Mutations in a minibinder against a bacterial HEPN domain protein

The binder covers a mostly helical surface on a bacterial HEPN domain-containing protein, formed by stretches near the two ends of the target chain. Hydrophobic side chains lie there alongside polar and charged ones.

Target sequence: MSAHAKSMILKAQDDLDTAKKHLSDNTQHDLVGYNLAQACEKFLKALCEMRGLEYPHDDEGHDLDALMQVLEEGNFSAISSHADIIELTPYNSPSAHIRKDERLDMEEYMGYVENLKKLVGEQLRLL

Starting binder, 63 residues: MTEREELERLFEEFRREYEAGAGDRNLDKLREEVEEVLEKGLPDHEQIAAWFLEDALAKLRAA

Co-folded model of the target and the binder:
């Protein structure tokens, strides 16, 4: 596995830890969502790297749906059961402001990100 | 011994066996130890390090 993919997995865990640290603080909702989205972005990019797939590195690299499409088109069908994380895309900007009536349940979405992490670990065991 | 120290011991043992050209039996025992560590409730970063060690052992066996 490439050093770049390993680095992304470690940084994704750092983002996930930051989200966990602030999960119960409603004044930090956008920060929690941002860190969850960042963790997802890095986990998805690591999956792409492990499978030798080209993925966007610019503005499209923050669109979680675009990253999932790369994996789906690359015949990684296991990713399709993780589609809920796409909803984190609006949070994936440091300037994002999510309206209170549009807020996701961060505890629920933290669980989805943990499931994505589990998939990353499973792929390491197969490769 | 902490989980980190246990993982460092396993990485050092892996390097030692690899450099010595150890047979499949020694690598099988090392893989079993890493799998036992993975089954523990490890802190998150130690779990990721254990994943990386498991990947390295699997690739050596495939070679």
């Amino acid at each position: 596995m490439s050093a770049h993919a390993k680095s992304m997995i470690l940084k994704a865990q750092d983002d996930l830890d930051t989200a966990k640290k602030h999960l119960s603080d409603n004044t930090q909702h956008d920060l929690v969502g941002y860190n969850l989205a960042q963790a997802c972005e890095k986990f998805l990019k690591a999956l792409c790297e492990m499978r030798g797939l080209e993925y966007p590195h610019d503005d499209e690299g923050h669109d979680l749906d675009a990253l999932m499409q790369v994996l789906e088109e690359g015949n990684f069908s296991a990713i399709s059961s993780h589609a809920d994380i796409i909803e984190l895309t609006p949070y994936n900007s440091p300037s994002a402001h999510i309206r209170k009536d549009e807020r996701l349940d961060m505890e629920e979405y933290m669980g989805y990100v943990e499931n994505l992490k589990k998939l990353v670990g499973e792929q390491l065991r197969l490769l | 011994m902490t989980e980190r120290e246990e993982l460092e011991r396993l990485f050092e043992e892996f390097r030692r066996e690899y450099e010595a050209g150890a047979g499949d039996r020694n690598l099988d025992k090392l893989r079993e130890e890493v799998e036992e560590v993975l089954e523990k409730g490890l802190p998150d970063h130690e779990q990721i390090a254990a994943w990386f060690l498991e990947d390295a052992l699997a690739k050596l066996r495939a070679a």

The binder meets this surface with its third helix. Its Ile48, Trp51 and Phe52 cover a patch that includes target Ile9, Leu10 and Leu124, while its Asp44, His45 and Glu54 make polar contacts. Each variant is compared with the parent sequence, meaning the best design up to that point. All structures and outcomes here are computed predictions, and none has been measured in an experiment.

Which direction does predicted binding move with D44N and E54D?

Result: Downward. In the parent sequence, binder Asp44 forms salt bridges with target Lys20 and Lys117, and binder Glu54 forms one with target Arg125. Asparagine removes the charge at 44, and aspartate shortens the reach at 54. Either could matter, but the variant has no reliable modelled placement in which to check.

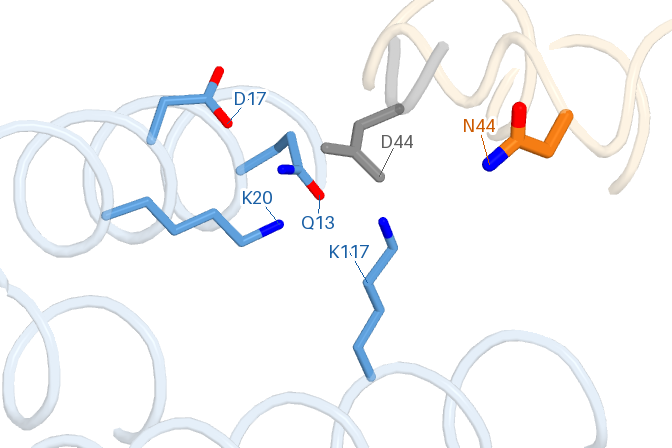
D44N overlaid on the parent pose near target Gln13, Asp17, Lys20 and Lys117, with the old side chain gray, the new one orange and target residues blue. Each close-up shows one of several predicted models, with close polar atoms joined by dashes; the discussion ignores those that don't recur across predictions.

If L38A and F52V were made, would you expect a stronger or weaker binder?

Result: Weaker, by prediction. Binder Phe52 rests against target Met1, Lys6, Ile9, Leu10 and Leu124, a spread that valine is probably too small to cover. Leu38, in the binder's second helix, has no lasting target contact, though shrinking it might loosen the fold. How the variant docks is uncertain.

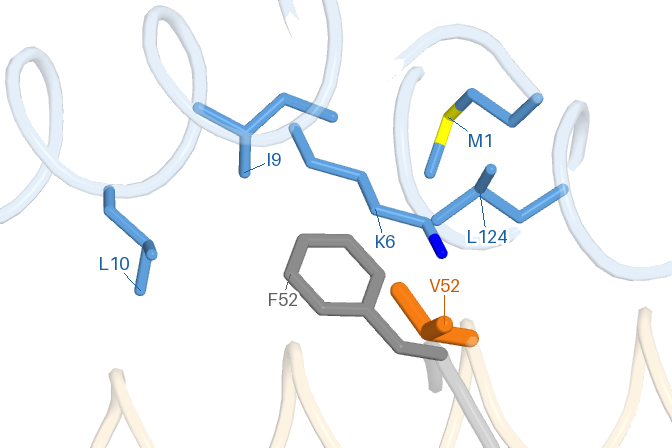
F52V overlaid on the parent pose, with target Met1, Lys6, Ile9, Leu10 and Leu124.

What do H45T and E54D do to binding?

Result: They impair predicted binding, leaving no dependable complex. Binder His45 lies against target Gln13 and hydrogen-bonds to Asp14, which the shorter threonine may not reach. E54D may again disturb the salt bridge to target Arg125.

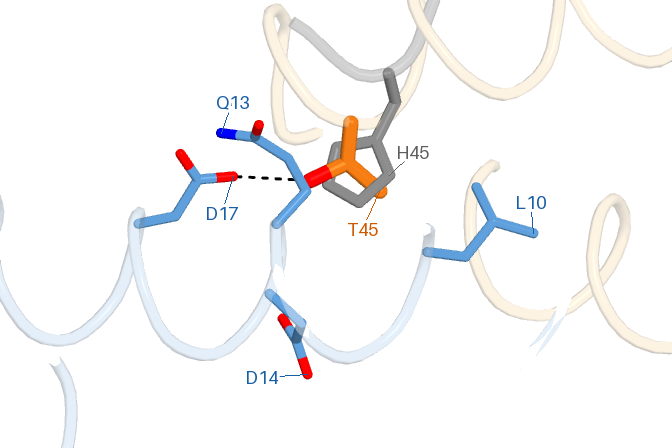
H45T beside target Leu10, Gln13, Asp14 and Asp17.

What consequence would H45V and W51I have for target engagement?

Result: Probably weaker engagement, according to the model, which cannot place the variant with confidence. A valine side chain cannot replace histidine's hydrogen bond to target Asp14. Binder Trp51 lies across target Lys117, Gly121 and Leu124. Glycine leaves room on a helix for a broad ring, and isoleucine would likely fill it poorly.

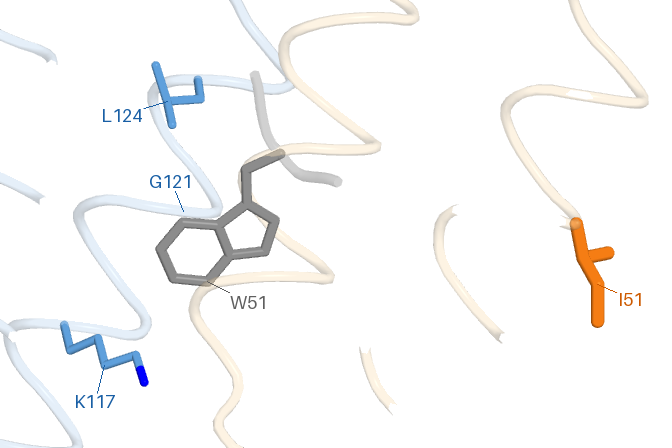
W51I overlaid on the parent pose, with target Lys117, Gly121 and Leu124.

Which way does modelled binding move with W51F and D55E?

Result: Downward. Phenylalanine keeps an aromatic ring but offers less surface to target Gly121 and Leu124. Binder Asp55 only grazes target Met1, Leu124 and Leu127, and glutamate extends its charge farther out. With the new arrangement uncertain, neither mutation can be singled out.

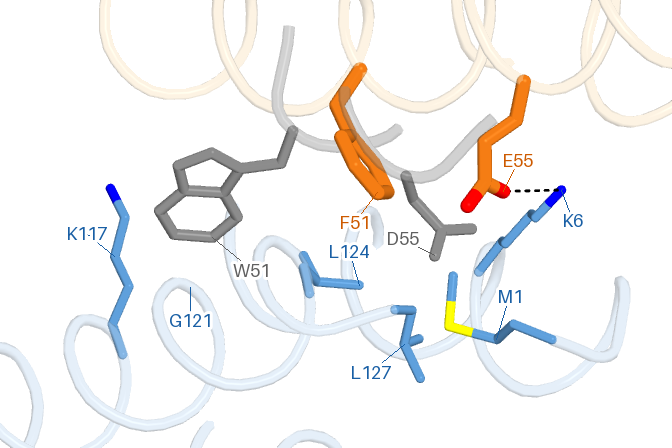
W51F and D55E among target Met1, Lys6, Lys117, Gly121, Leu124 and Leu127.

With H45Y and E54S, would you expect a stronger or weaker binder?

Result: Stronger, by prediction. Binder Tyr45 keeps histidine's contacts with target Gln13 and Asp14, adds packing against Leu10, and gains hydrogen bonds to Asp17 and the Asp14 backbone. Its larger ring and hydroxyl seem suited to this border between hydrophobic and acidic surface. Binder Ser54 gives up the salt bridge and only brushes target Leu124 and Arg125.

Elsewhere, binder Asp55 now hydrogen-bonds to the target's Met1 backbone and meets Leu124, while binder Ile48 loses touch with target Leu10. Tyrosine is the likelier source of the gain, although it is not tested alone. Both mutations join the parent sequence.

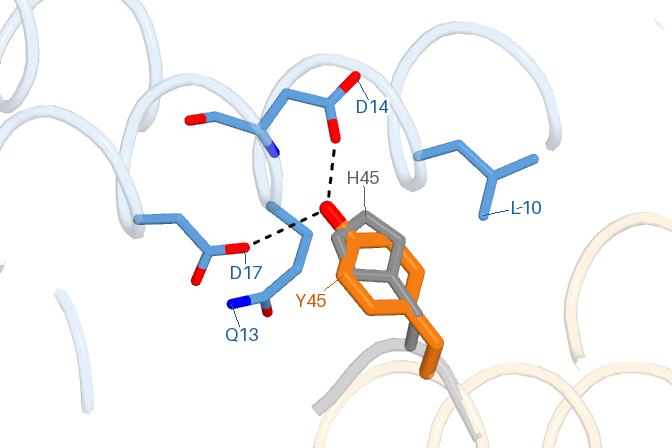
H45Y beside target Leu10, Gln13, Asp14 and Asp17.

What do Q47D and W51S do to binding?

Result: They greatly impair predicted binding, and no clear docking emerges. Binder Gln47 hydrogen-bonds to target Lys117. Aspartate could in principle pair with that lysine, but it is shorter, and serine at 51 removes the whole ring that lies against the same residue.

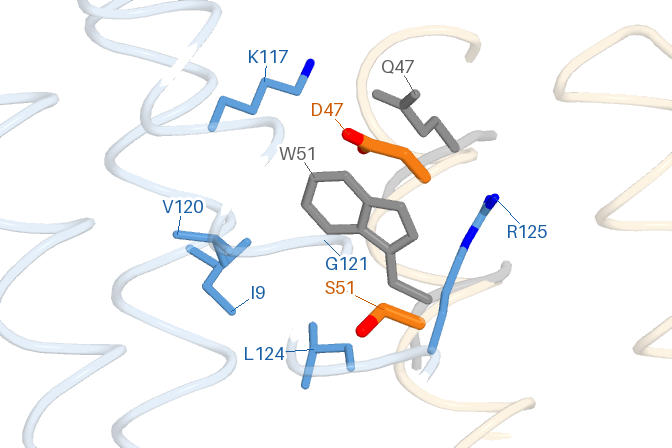
W51S and Q47D overlaid on the parent pose, near target Lys117, Val120, Gly121 and Leu124.

What would you predict for target engagement with E6R and Y45H?

Result: Much weaker engagement is expected. Glu6, in the binder's first helix, makes no persistent target contact. Returning to histidine at 45 plausibly sacrifices tyrosine's reach to target Leu10 and Asp17, though the modelled complex is too uncertain to confirm this.

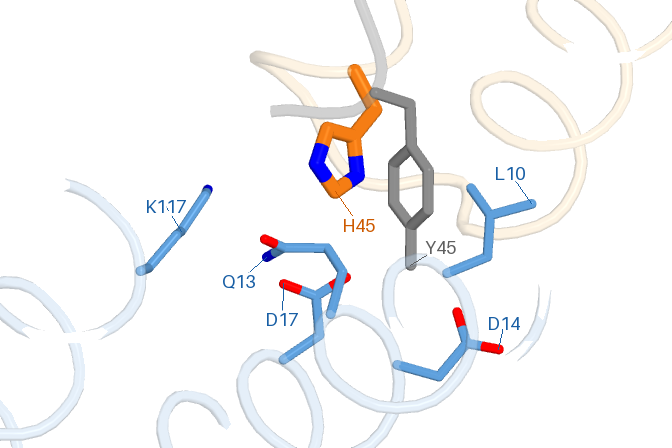
Y45H overlaid on the parent pose, with target Leu10, Gln13, Asp14, Asp17 and Lys117.

Which direction does computed binding move with E6Y and W51T?

Result: Sharply downward, with no trustworthy placement. Because binder Glu6 lies outside the interface, suspicion falls mainly on position 51. A small, branched threonine is unlikely to reproduce tryptophan's flat contact along the target helix from Lys117 to Leu124.

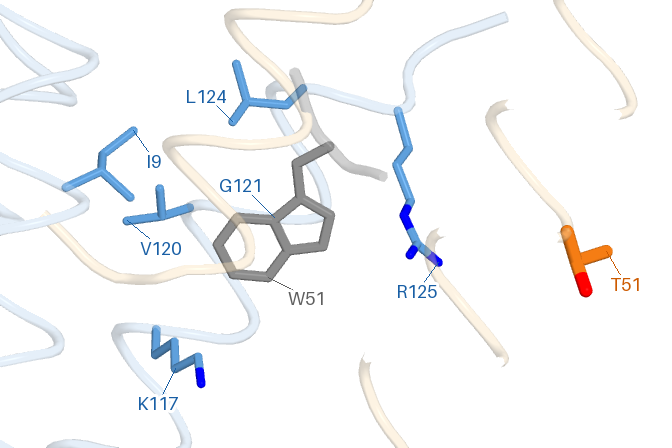
W51T overlaid on the parent pose, near target Lys117, Val120, Gly121 and Leu124.

If Y45Q and D55E were made, would you expect a stronger or weaker binder?

Result: Much weaker in the model, and its position is unresolved. Glutamine can form hydrogen bonds but has no ring to lay against target Leu10 and Gln13. Lengthening binder Asp55 could also alter its fit against target Met1 and Leu124.

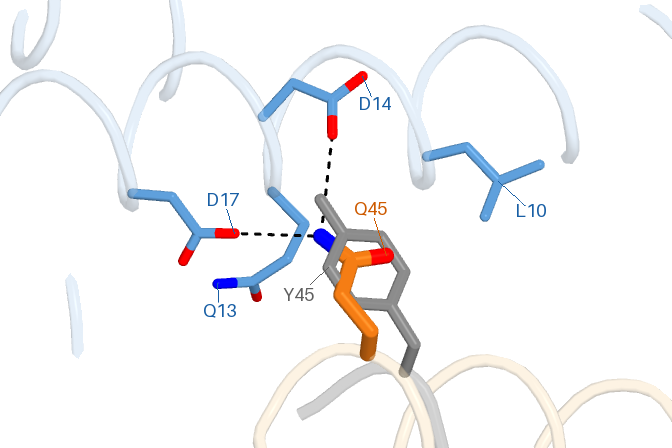
Y45Q beside target Leu10, Gln13, Asp14 and Asp17.

How do A22S and F52R affect binding?

Result: They severely impair predicted binding. Binder Ala22 sits in a loop without a regular target partner. Arginine at 52 would bring a positive charge to target Ile9 and Leu10, close to the like-charged Lys6. That mismatch may explain why no convincing complex appears.

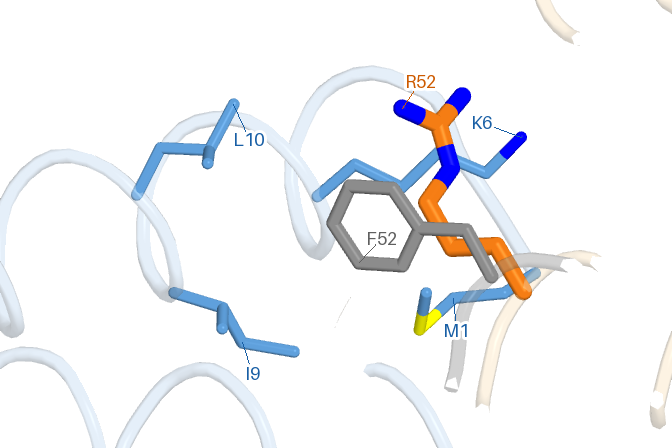
F52R overlaid on the parent pose, with target Met1, Lys6, Ile9 and Leu10.

What consequence would V37M and D55M have for target engagement?

Result: Probably far weaker engagement, as modelled. In the parent sequence, Val37 reaches target Leu10 from the binder's second helix, and a longer methionine might crowd that contact. Methionine at 55 would give up aspartate's hydrogen bond to the target's Met1 backbone. Neither idea can be checked against a reliable structure.

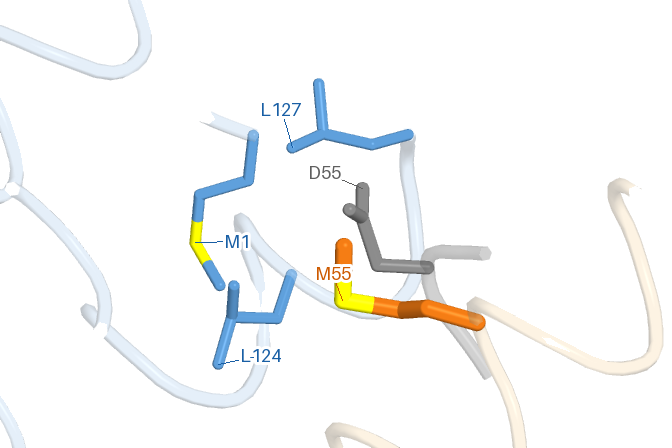
D55M beside target Met1, Leu124 and Leu127.

Which way does predicted binding move with Q47Y and F52M?

Result: Steeply downward, with the docking left in doubt. Methionine is hydrophobic, but its flexible chain may cover target Ile9 and Leu10 less well than a rigid ring. A bulky tyrosine at binder position 47 may also forfeit the hydrogen bond to target Lys117.

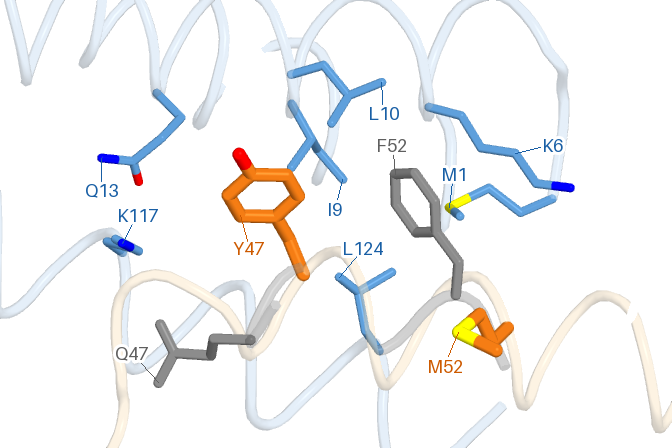
F52M and Q47Y among target Met1, Lys6, Ile9, Leu10, Gln13, Lys117 and Leu124.

Would you expect F52L and D55Y to give a stronger or weaker binder?

Result: Far weaker, by prediction, and without a settled placement. Leucine lacks the flat face that binder Phe52 presents to target Met1, Lys6, Ile9 and Leu10, so hydrophobicity alone may be insufficient. Tyrosine may also be too large where binder Asp55 meets the target's chain ends.

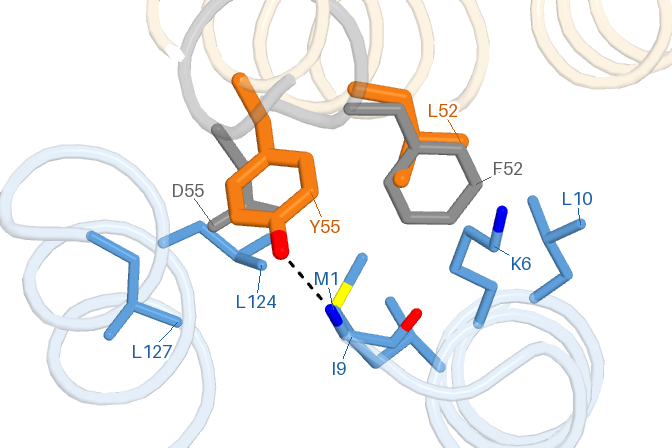
F52L and D55Y among target Met1, Lys6, Ile9, Leu10, Leu124 and Leu127.

What do Y45H and D55E do to binding?

Result: They impair predicted binding. Binder His45 still meets target Gln13 and Asp14 but loses Leu10, Asp17 and the Asp14 backbone. Binder Glu55 keeps the bond to target Met1 and leans on Leu127 instead of Leu124. Binder Phe52 regains target Leu124, while binder Glu33, Val37 and Lys40 lose contacts with target Lys6, Leu10 and Asp14, respectively.

The drop is smaller than with Y45Q and D55E. Since these two variants differ only at 45, the model prefers histidine to glutamine there, perhaps because it retains a ring.

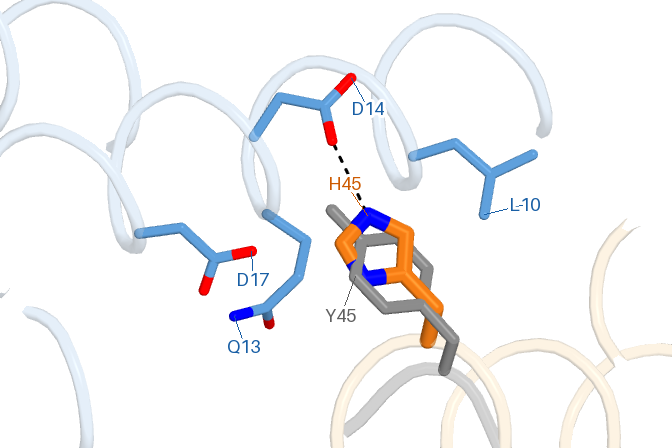
Y45H beside target Leu10, Gln13, Asp14 and Asp17.

What would you predict for target engagement with Y45V and W51F?

Result: Much weaker engagement is expected, with no well-defined complex. Valine cannot supply tyrosine's hydrogen bonds to target Asp14 and Asp17, and phenylalanine probably covers less of the surface around target Gly121. The binder's hold on both target helices may suffer at once.

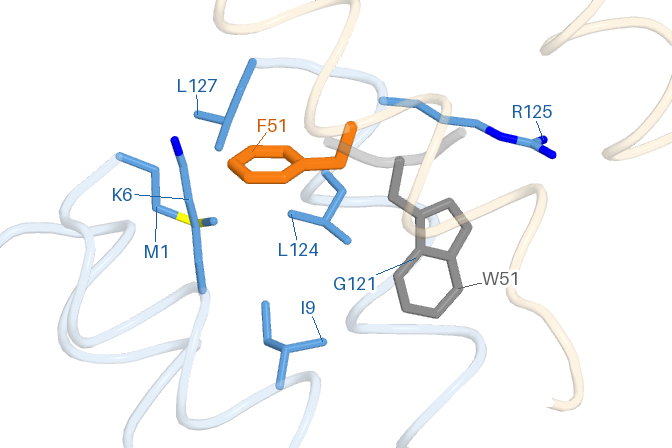
W51F near target Met1, Lys6, Ile9, Gly121, Leu124 and Arg125.

Which direction does modelled binding move with E33K and I48K?

Result: Far downward. Glu33, in the binder's second helix, forms a salt bridge with target Lys6, so reversing its charge invites repulsion. Binder Ile48 nestles against target Ile9 and Gln13, where lysine would probably bury a charge. The variant's own contacts cannot be assigned reliably.

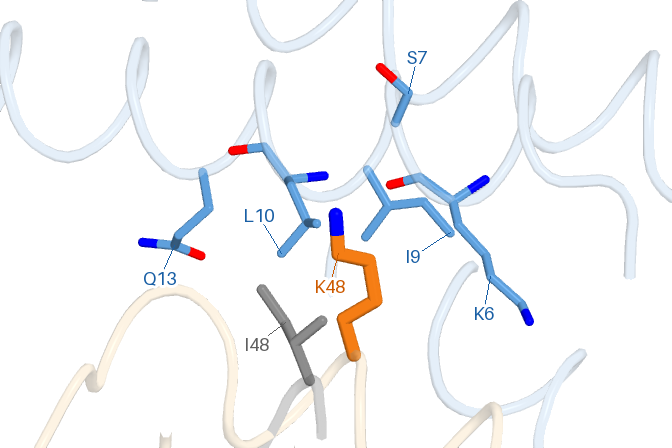
I48K overlaid on the parent pose, with target Lys6, Ser7, Ile9, Leu10 and Gln13.

If E6R and R25P were made, would you expect a stronger or weaker binder?

Result: Much stronger, by prediction, and both mutations are kept. Neither binder position holds a steady contact with the target, before or after. Elsewhere, binder Ile48 gains target Lys117 and binder Phe52 regains target Leu124, while binder Glu33 and Val37 release target Lys6 and Leu10.

These shifts do not readily explain so large a gain. Proline at 25, in the second helix, might stiffen the binder's backbone, or Arg6 might change its internal charge pairing. E6R also appears in the poorly ranked variant with Y45H, so it does not guarantee improvement.

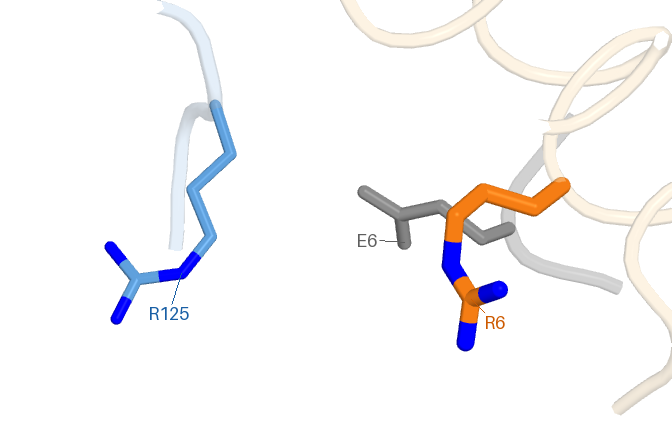
E6R shown with target Arg125.

This last variant is the best overall. It carries E6R, R25P, H45Y and E54S and is predicted to bind far better than the starting design.

Final binder: MTERERLERLFEEFRREYEAGAGDPNLDKLREEVEEVLEKGLPDYEQIAAWFLSDALAKLRAA

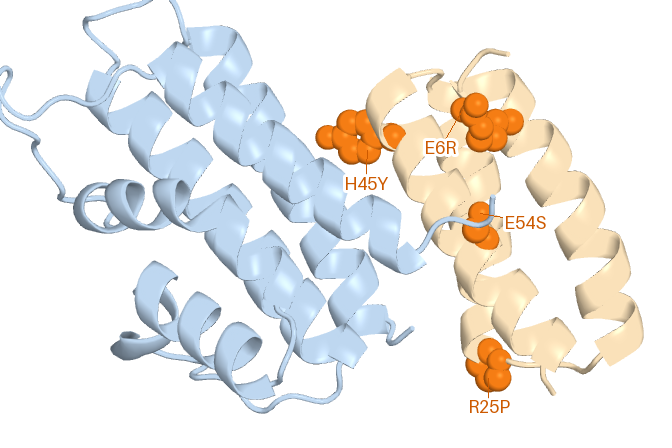
The final complex, with the target pale blue, the binder pale orange and side chains that differ from the start as orange spheres.

The predictions favor a binder helix that presents aromatic side chains at 45, 51 and 52. Tyrosine suits 45, where it packs against target Leu10 and Gln13 and hydrogen-bonds to Asp14 and Asp17. Tryptophan at 51 spans target Lys117, Gly121 and Leu124, and phenylalanine at 52 covers the patch around target Ile9 and Leu10, with the binder's hydrophobic Ile48 alongside.

Around this core, the favored design keeps polar partners: Asp44 for target Lys20 and Lys117, Gln47 for target Lys117, and Asp55 for the target's Met1 backbone. It does without salt bridges from binder positions 33 and 54, and benefits from the pairing of Arg6 and Pro25 outside the interface.

The predictions disfavor variants that shrink the aromatic residues, put positive charge at 48 or 52, or neutralize Asp44. Because the mutations come in pairs, these preferences are inferences, best supported at 45, 51 and 52, where several variants point the same way.